User: A phenylalanine on a target helix sits among several aromatic side chains of this antibody Fv. The target is large ribosomal subunit protein eL20 from Candidatus Nanopusillus sp.

Target: MDKKVFRIKGVIVKRKLLRPKIKKEGLPTYRRVVITFERELVAVNEKDALEKIYSLYGGIHRVKRFQIKIKEIKEVPIEEVKDLQLKKFLLAIQNGEI

Starting Fv: VH: QVQLVQSGAEVKKPGSSVKVSCKASGGSISEFLISWVRQAPGQGLEWMGWIFRPFEIDNYAQKFQGRVIITADESSNTAYMELNSLKSEDTAVYYCAKLKDKDEGEKNPYAYSGLAIWGQGTMVTVSS VL: DIVLTQTPLSLPVSLGDQASISCRSSQSLVSKSGKNRLHWYLQKPGQSPKLLIYKASNRFSGVPDRFSGSGSGTDFTLKISRVEAEDLGVYFCSQNIRSPIITFGAGTKLELK

How is it held?

Reply: That residue, F89, touches HC L33, W50, F52, F55, I57 and Y110, while the LC mainly meets the target's tail, N95 to I98. Numbering is sequential along each chain, and residues without HC (heavy chain) or LC (light chain) are the target's. All structures and binding effects here are computed, not measured.

User: Do HC W to M at position 50, I to F at 57, P to W at 109 and Y to D at 110 undermine the starting design?

Reply: Yes, predicted binding is far worse. The original residues cover F89 and its surroundings, including Q85, K88 and I93. The mutant cannot be placed reliably, and no single substitution can be blamed.

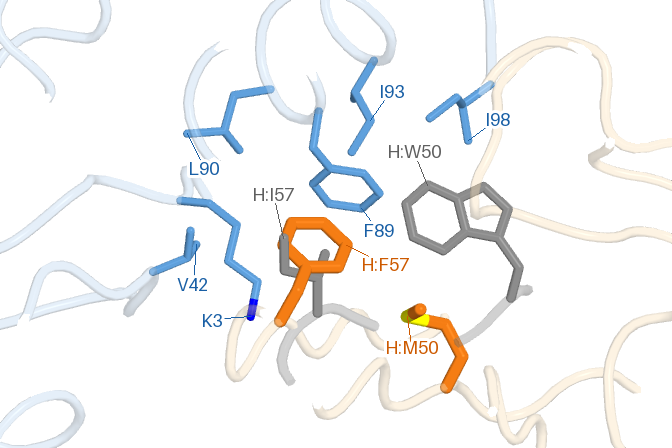
Substitutions at HC 50 and 57 near V42, F89 and I93, with old side chains gray, new ones orange and target residues blue. Each close-up shows one of several predicted models, with close polar atoms joined by dashes; only those that persist from model to model count as bonds in the text.

User: Suppose HC Y to R at position 112 is introduced. What happens?

Reply: Predicted binding improves greatly, making this the parent for further substitutions. This CDR-H3 position keeps its backbone hydrogen bond with E97 and now lies against I98, though LC S33 loses its bond to E97. Arginine's long, positive side chain plausibly suits the acidic tail, although no salt bridge appears.

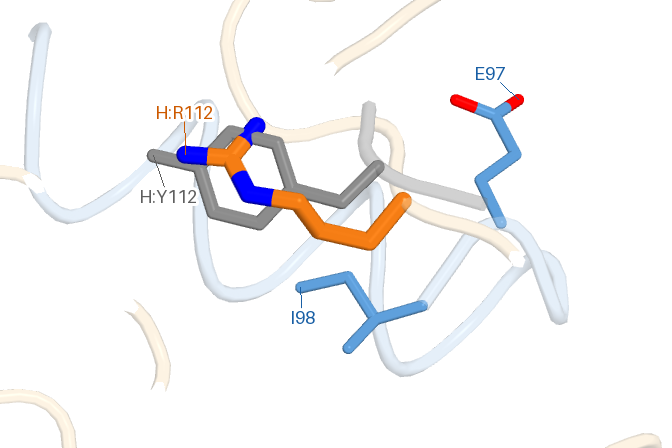
HC Y to R at position 112, beside E97 and I98.

User: Is a mutant with HC E to D at position 106, LC R to Q at 37 and LC P to A at 100 predicted to bind better?

Reply: Yes, and it becomes the parent. LC A100 gains nonpolar contact with I93 and I98, and LC K32 a backbone bond with N95. LC 37 and S99 lose bonds to the tail, and HC 106 stays uninvolved. Credit cannot be divided.

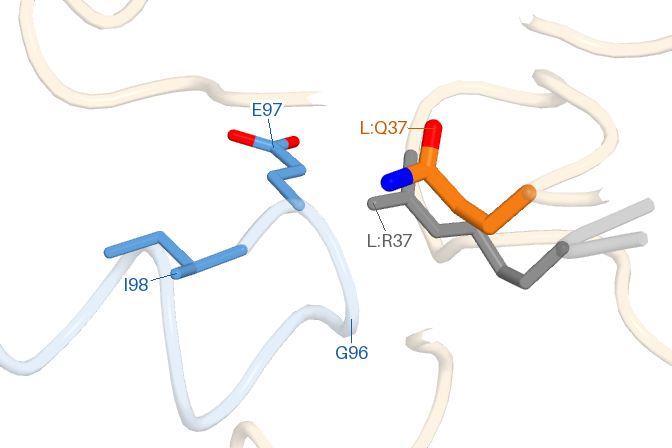
LC R to Q at position 37, near G96, E97 and I98.

User: Does HC F to L at position 32 undermine the parent?

Reply: No, it keeps pace in the predictions, and the parent stays. Neither side chain at this CDR-H1 position makes lasting target contact.

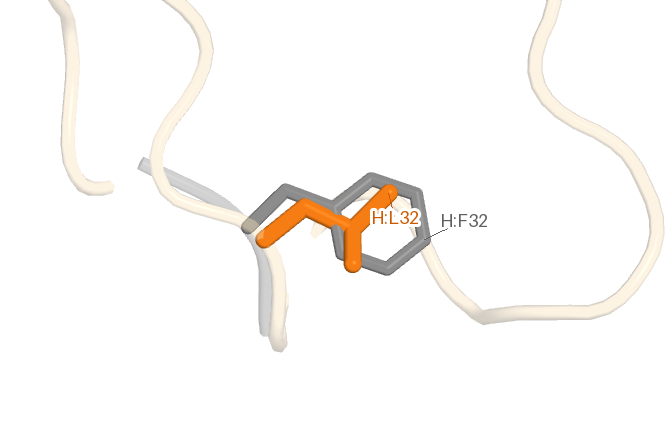
HC F to L at position 32, with no target residue close enough to draw.

User: Suppose we combine HC P to F at position 54, E to I at 56 and I to M at 57 with LC R to N at 98?

Reply: Binding likely improves, and this becomes the parent. In CDR-H2, HC E56 only grazes the target's K52, whereas isoleucine rests against target K52 and L56 and bonds to K52 through its backbone. HC M57 still covers V42 and F89, while HC 54 and LC 98 contact little or nothing. LC A100 gains a backbone bond with I98. These gains may outweigh lost HC W50 contacts and a lost HC D58 salt bridge to K3.

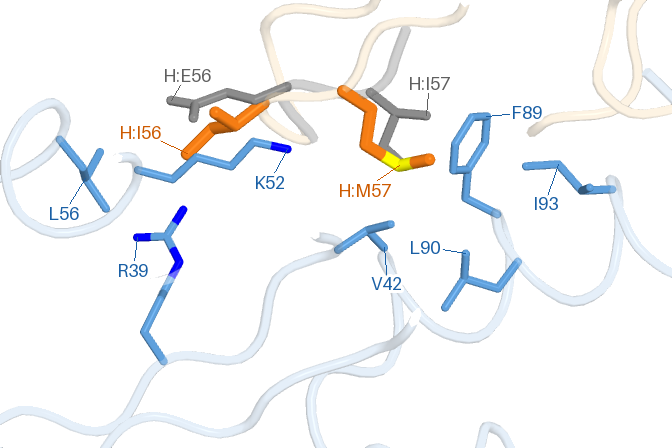
HC E to I at position 56 and I to M at 57, near target V42, K52, L56 and F89.

User: Is LC K to M at position 32 predicted to be better?

Reply: No, comparable, so it is not kept. Both long side chains lie along N95 with the same backbone bond, suggesting the charge is dispensable.

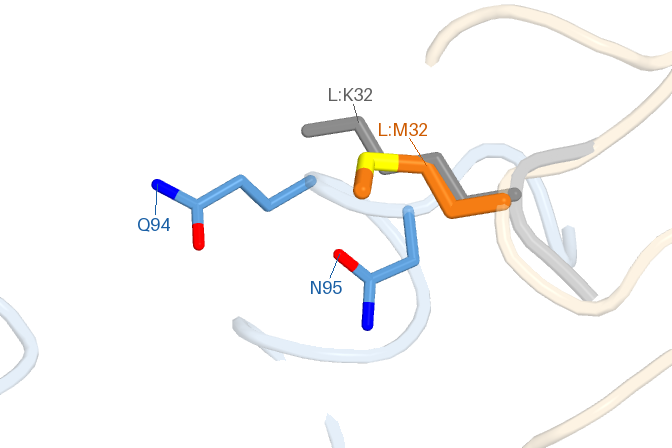
LC K to M at position 32, beside Q94 and N95.

User: Do HC F to L at position 32, HC I to L at 56 and LC I to R at 101 undermine the parent?

Reply: No, they are predicted to build on it, and all carry forward. HC 56 keeps its backbone bond to target K52 but loses its side-chain contacts; the other positions stay off the target. Elsewhere, HC L33 regains F89 and LC S99 bonds to the I98 backbone, so the benefit may be indirect.

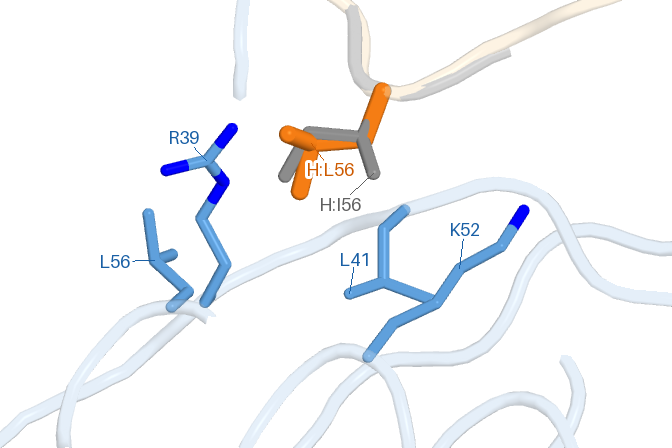
HC I to L at position 56, near target K52 and L56.

User: Suppose LC I to S at position 97 goes in?

Reply: Probably little change in binding, and the parent stays. The smaller serine only brushes G96, which isoleucine rests against, while LC S31 picks up E97. Bulk seems optional here.

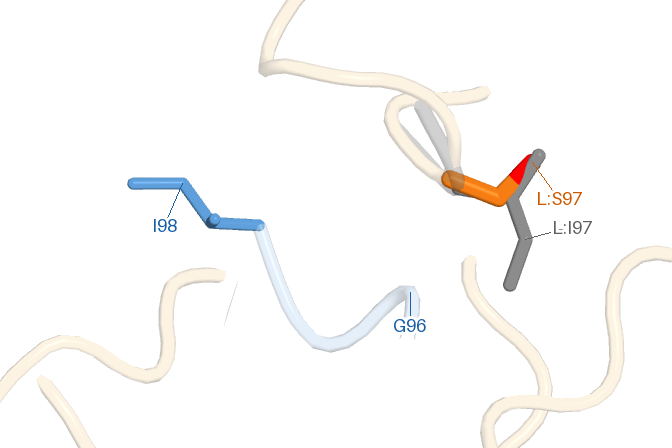
LC I to S at position 97, near G96 and I98.

User: Is HC M to F at position 57 predicted to bind better?

Reply: No, worse, so methionine stays. The ring adds K3 and I93 to V42 and F89, and the HC D58 salt bridge returns. However, HC L33 loses F89, and LC S33 and Q37 lose E97. The rigid ring may cost the fit elsewhere.

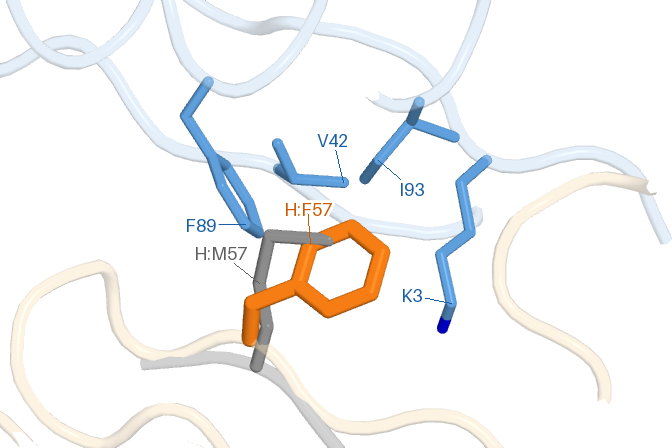
HC M to F at position 57, among K3, V42, F89 and I93.

User: Do HC F to Y at position 55, M to R at 57 and D to V at 58 undermine the parent?

Reply: Yes, severely in the predictions, so they are dropped. The parent's residues cover V42, Q85, L86 and F89 and bond to K3; the mutant has no dependable placement. A hydroxyl and a charge may suit this largely nonpolar patch poorly.

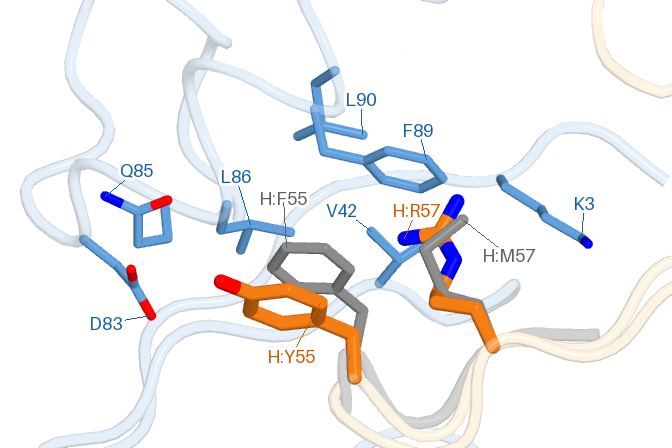
HC F to Y at position 55 and M to R at 57, laid onto the parent's pose near V42, L86 and F89.

User: Suppose we make HC N to K at position 108, HC A to Y at 111, LC Q to H at 37 and LC A to W at 100?

Reply: Binding would probably weaken sharply, so the parent stays. The pose shifts: HC 108 trades its bond to the K88 backbone for a salt bridge with E97, and HC Y111 skims I98. LC 37 loses E97, while LC W100 reaches F89 and I93 but loses its backbone bond with I98. HC P109 leaves K88 and HC Y110 loses its Q85 bond, suggesting the new contacts cannot replace that grip on the helix.

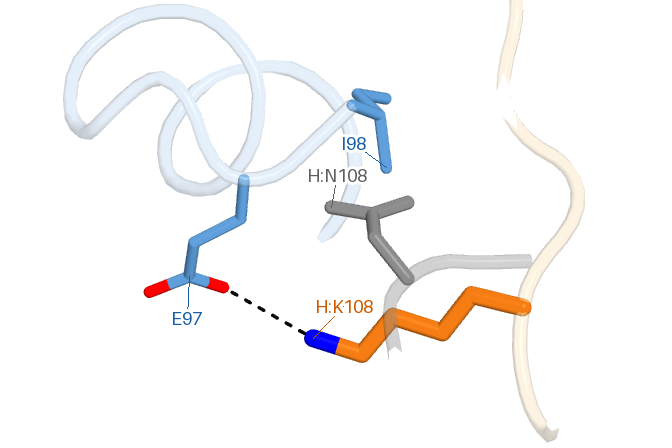
HC N to K at position 108 near E97 and I98, with the parent laid onto the new pose.

User: Is HC F to K at position 52 predicted to be better?

Reply: No, comparable, and it is not adopted. Lysine still touches F89, presumably through its hydrocarbon stem, and HC W50 returns to that ring.

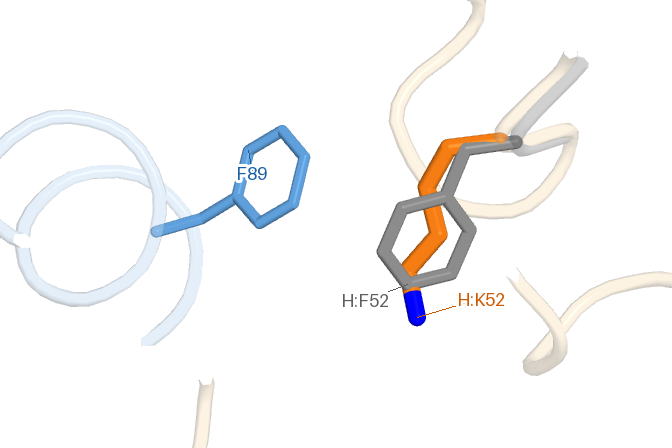
HC F to K at position 52, beside F89.

User: Do HC N to L at position 59, HC A to S at 111, LC S to R at 33 and LC I to L at 97 undermine the parent?

Reply: No, predicted binding holds level, and the parent stays. Both HC positions remain marginal, LC 33 trades its E97 hydrogen bond for simple contact, and LC 97 still meets G96.

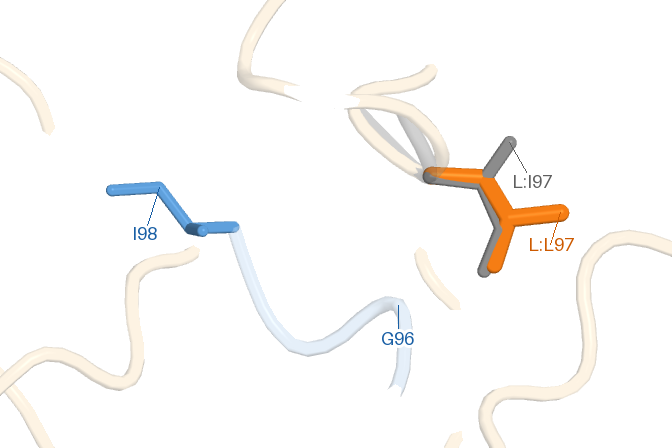
LC I to L at position 97, near G96 and I98.

User: Suppose HC L to W at position 33 is introduced?

Reply: Predicted binding falls steeply, so leucine stays. Tryptophan keeps F89 and adds I98, so the contacts do not explain the drop. Crowding is one possibility.

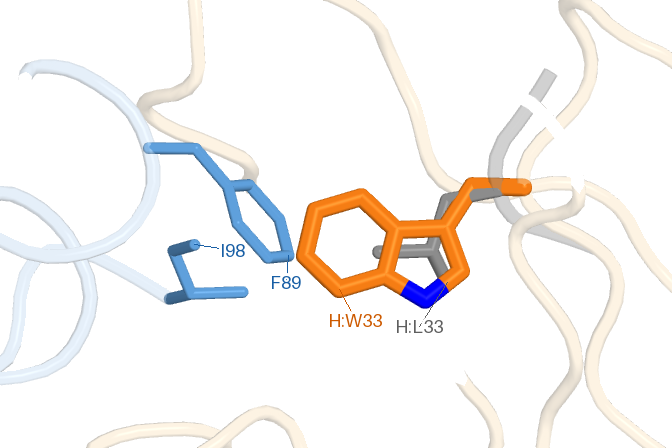
HC L to W at position 33, near F89 and I98.

User: Is a mutant with HC F to L at position 52, L to I at 99 and Y to T at 110, plus LC S to Q at 31, predicted to bind better?

Reply: No, far worse, and it is discarded. HC 52 keeps F89, LC 31 keeps G96, and HC 99 closes on I98. But HC 110 abandons Q85, K88 and F89 for E97, and HC N108 leaves the helix too. Losing the tyrosine is a plausible cause, though not isolated.

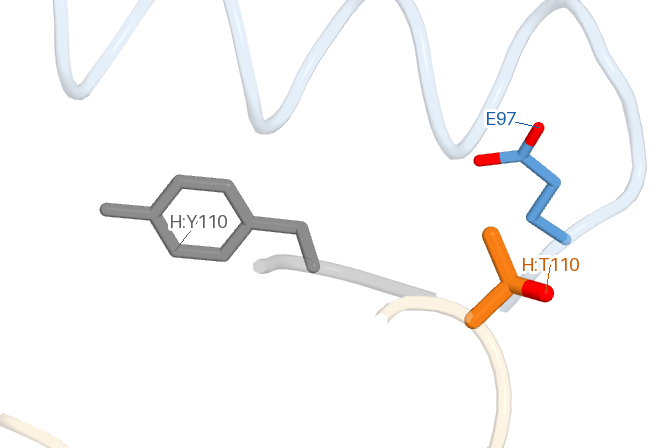
HC Y to T at position 110 near E97, with the parent laid onto the new pose.

User: Do HC Y to R at position 110, LC I to F at 97 and LC S to R at 99 undermine the parent?

Reply: Yes, predicted binding is worse, and the parent stays. HC R110 still bonds to Q85 and touches K88 and F89, though it brings positive charge beside a lysine. LC 97 keeps G96, but LC 99 and A100 lose their backbone bonds with I98. Either effect could contribute.

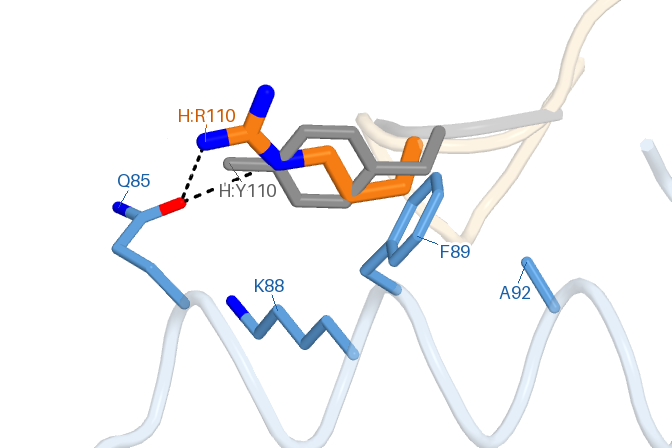
HC Y to R at position 110, among Q85, K88, F89 and A92.

User: Which design comes out best?

Reply: The parent that gained HC L32, HC L56 and LC R101, keeping the earlier accepted substitutions. Its modelled interface is confident, and it is predicted to bind far better than the start.

Final Fv: VH: QVQLVQSGAEVKKPGSSVKVSCKASGGSISELLISWVRQAPGQGLEWMGWIFRFFLMDNYAQKFQGRVIITADESSNTAYMELNSLKSEDTAVYYCAKLKDKDEGDKNPYARSGLAIWGQGTMVTVSS VL: DIVLTQTPLSLPVSLGDQASISCRSSQSLVSKSGKNQLHWYLQKPGQSPKLLIYKASNRFSGVPDRFSGSGSGTDFTLKISRVEAEDLGVYFCSQNINSARITFGAGTKLELK

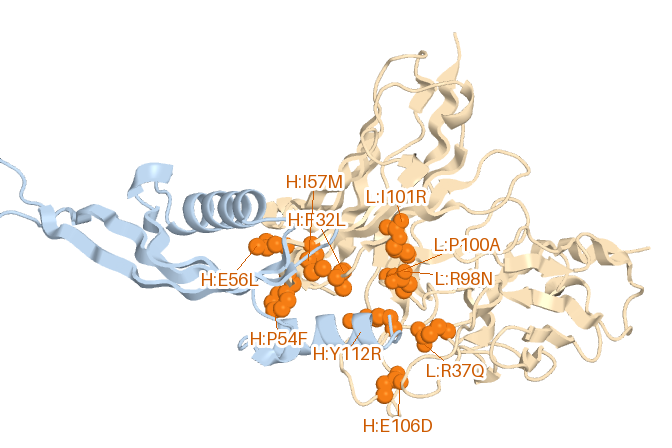
The final complex, target pale blue and binder pale orange, with side chains that differ from the start as orange spheres.

User: What does this target want from a binder?

Reply: The predictions favor a fitted, mostly nonpolar cover for F89: leucine at HC 33, phenylalanine at HC 55 and methionine at HC 57, with lysine tolerated at HC 52. HC N108, P109 and Y110 hold the helix around Q85 and K88; every mutant replacing that tyrosine fares worse, though always alongside other substitutions.

At the tail, they favor arginine at HC 112, the clearest single gain, and small residues at LC 99 and 100 that bond to the I98 backbone. LC 32 and 97 are more forgiving. They disfavor larger rings at HC 33 and 57, and combinations that pull CDR-H3 off the helix, even when new contacts appear.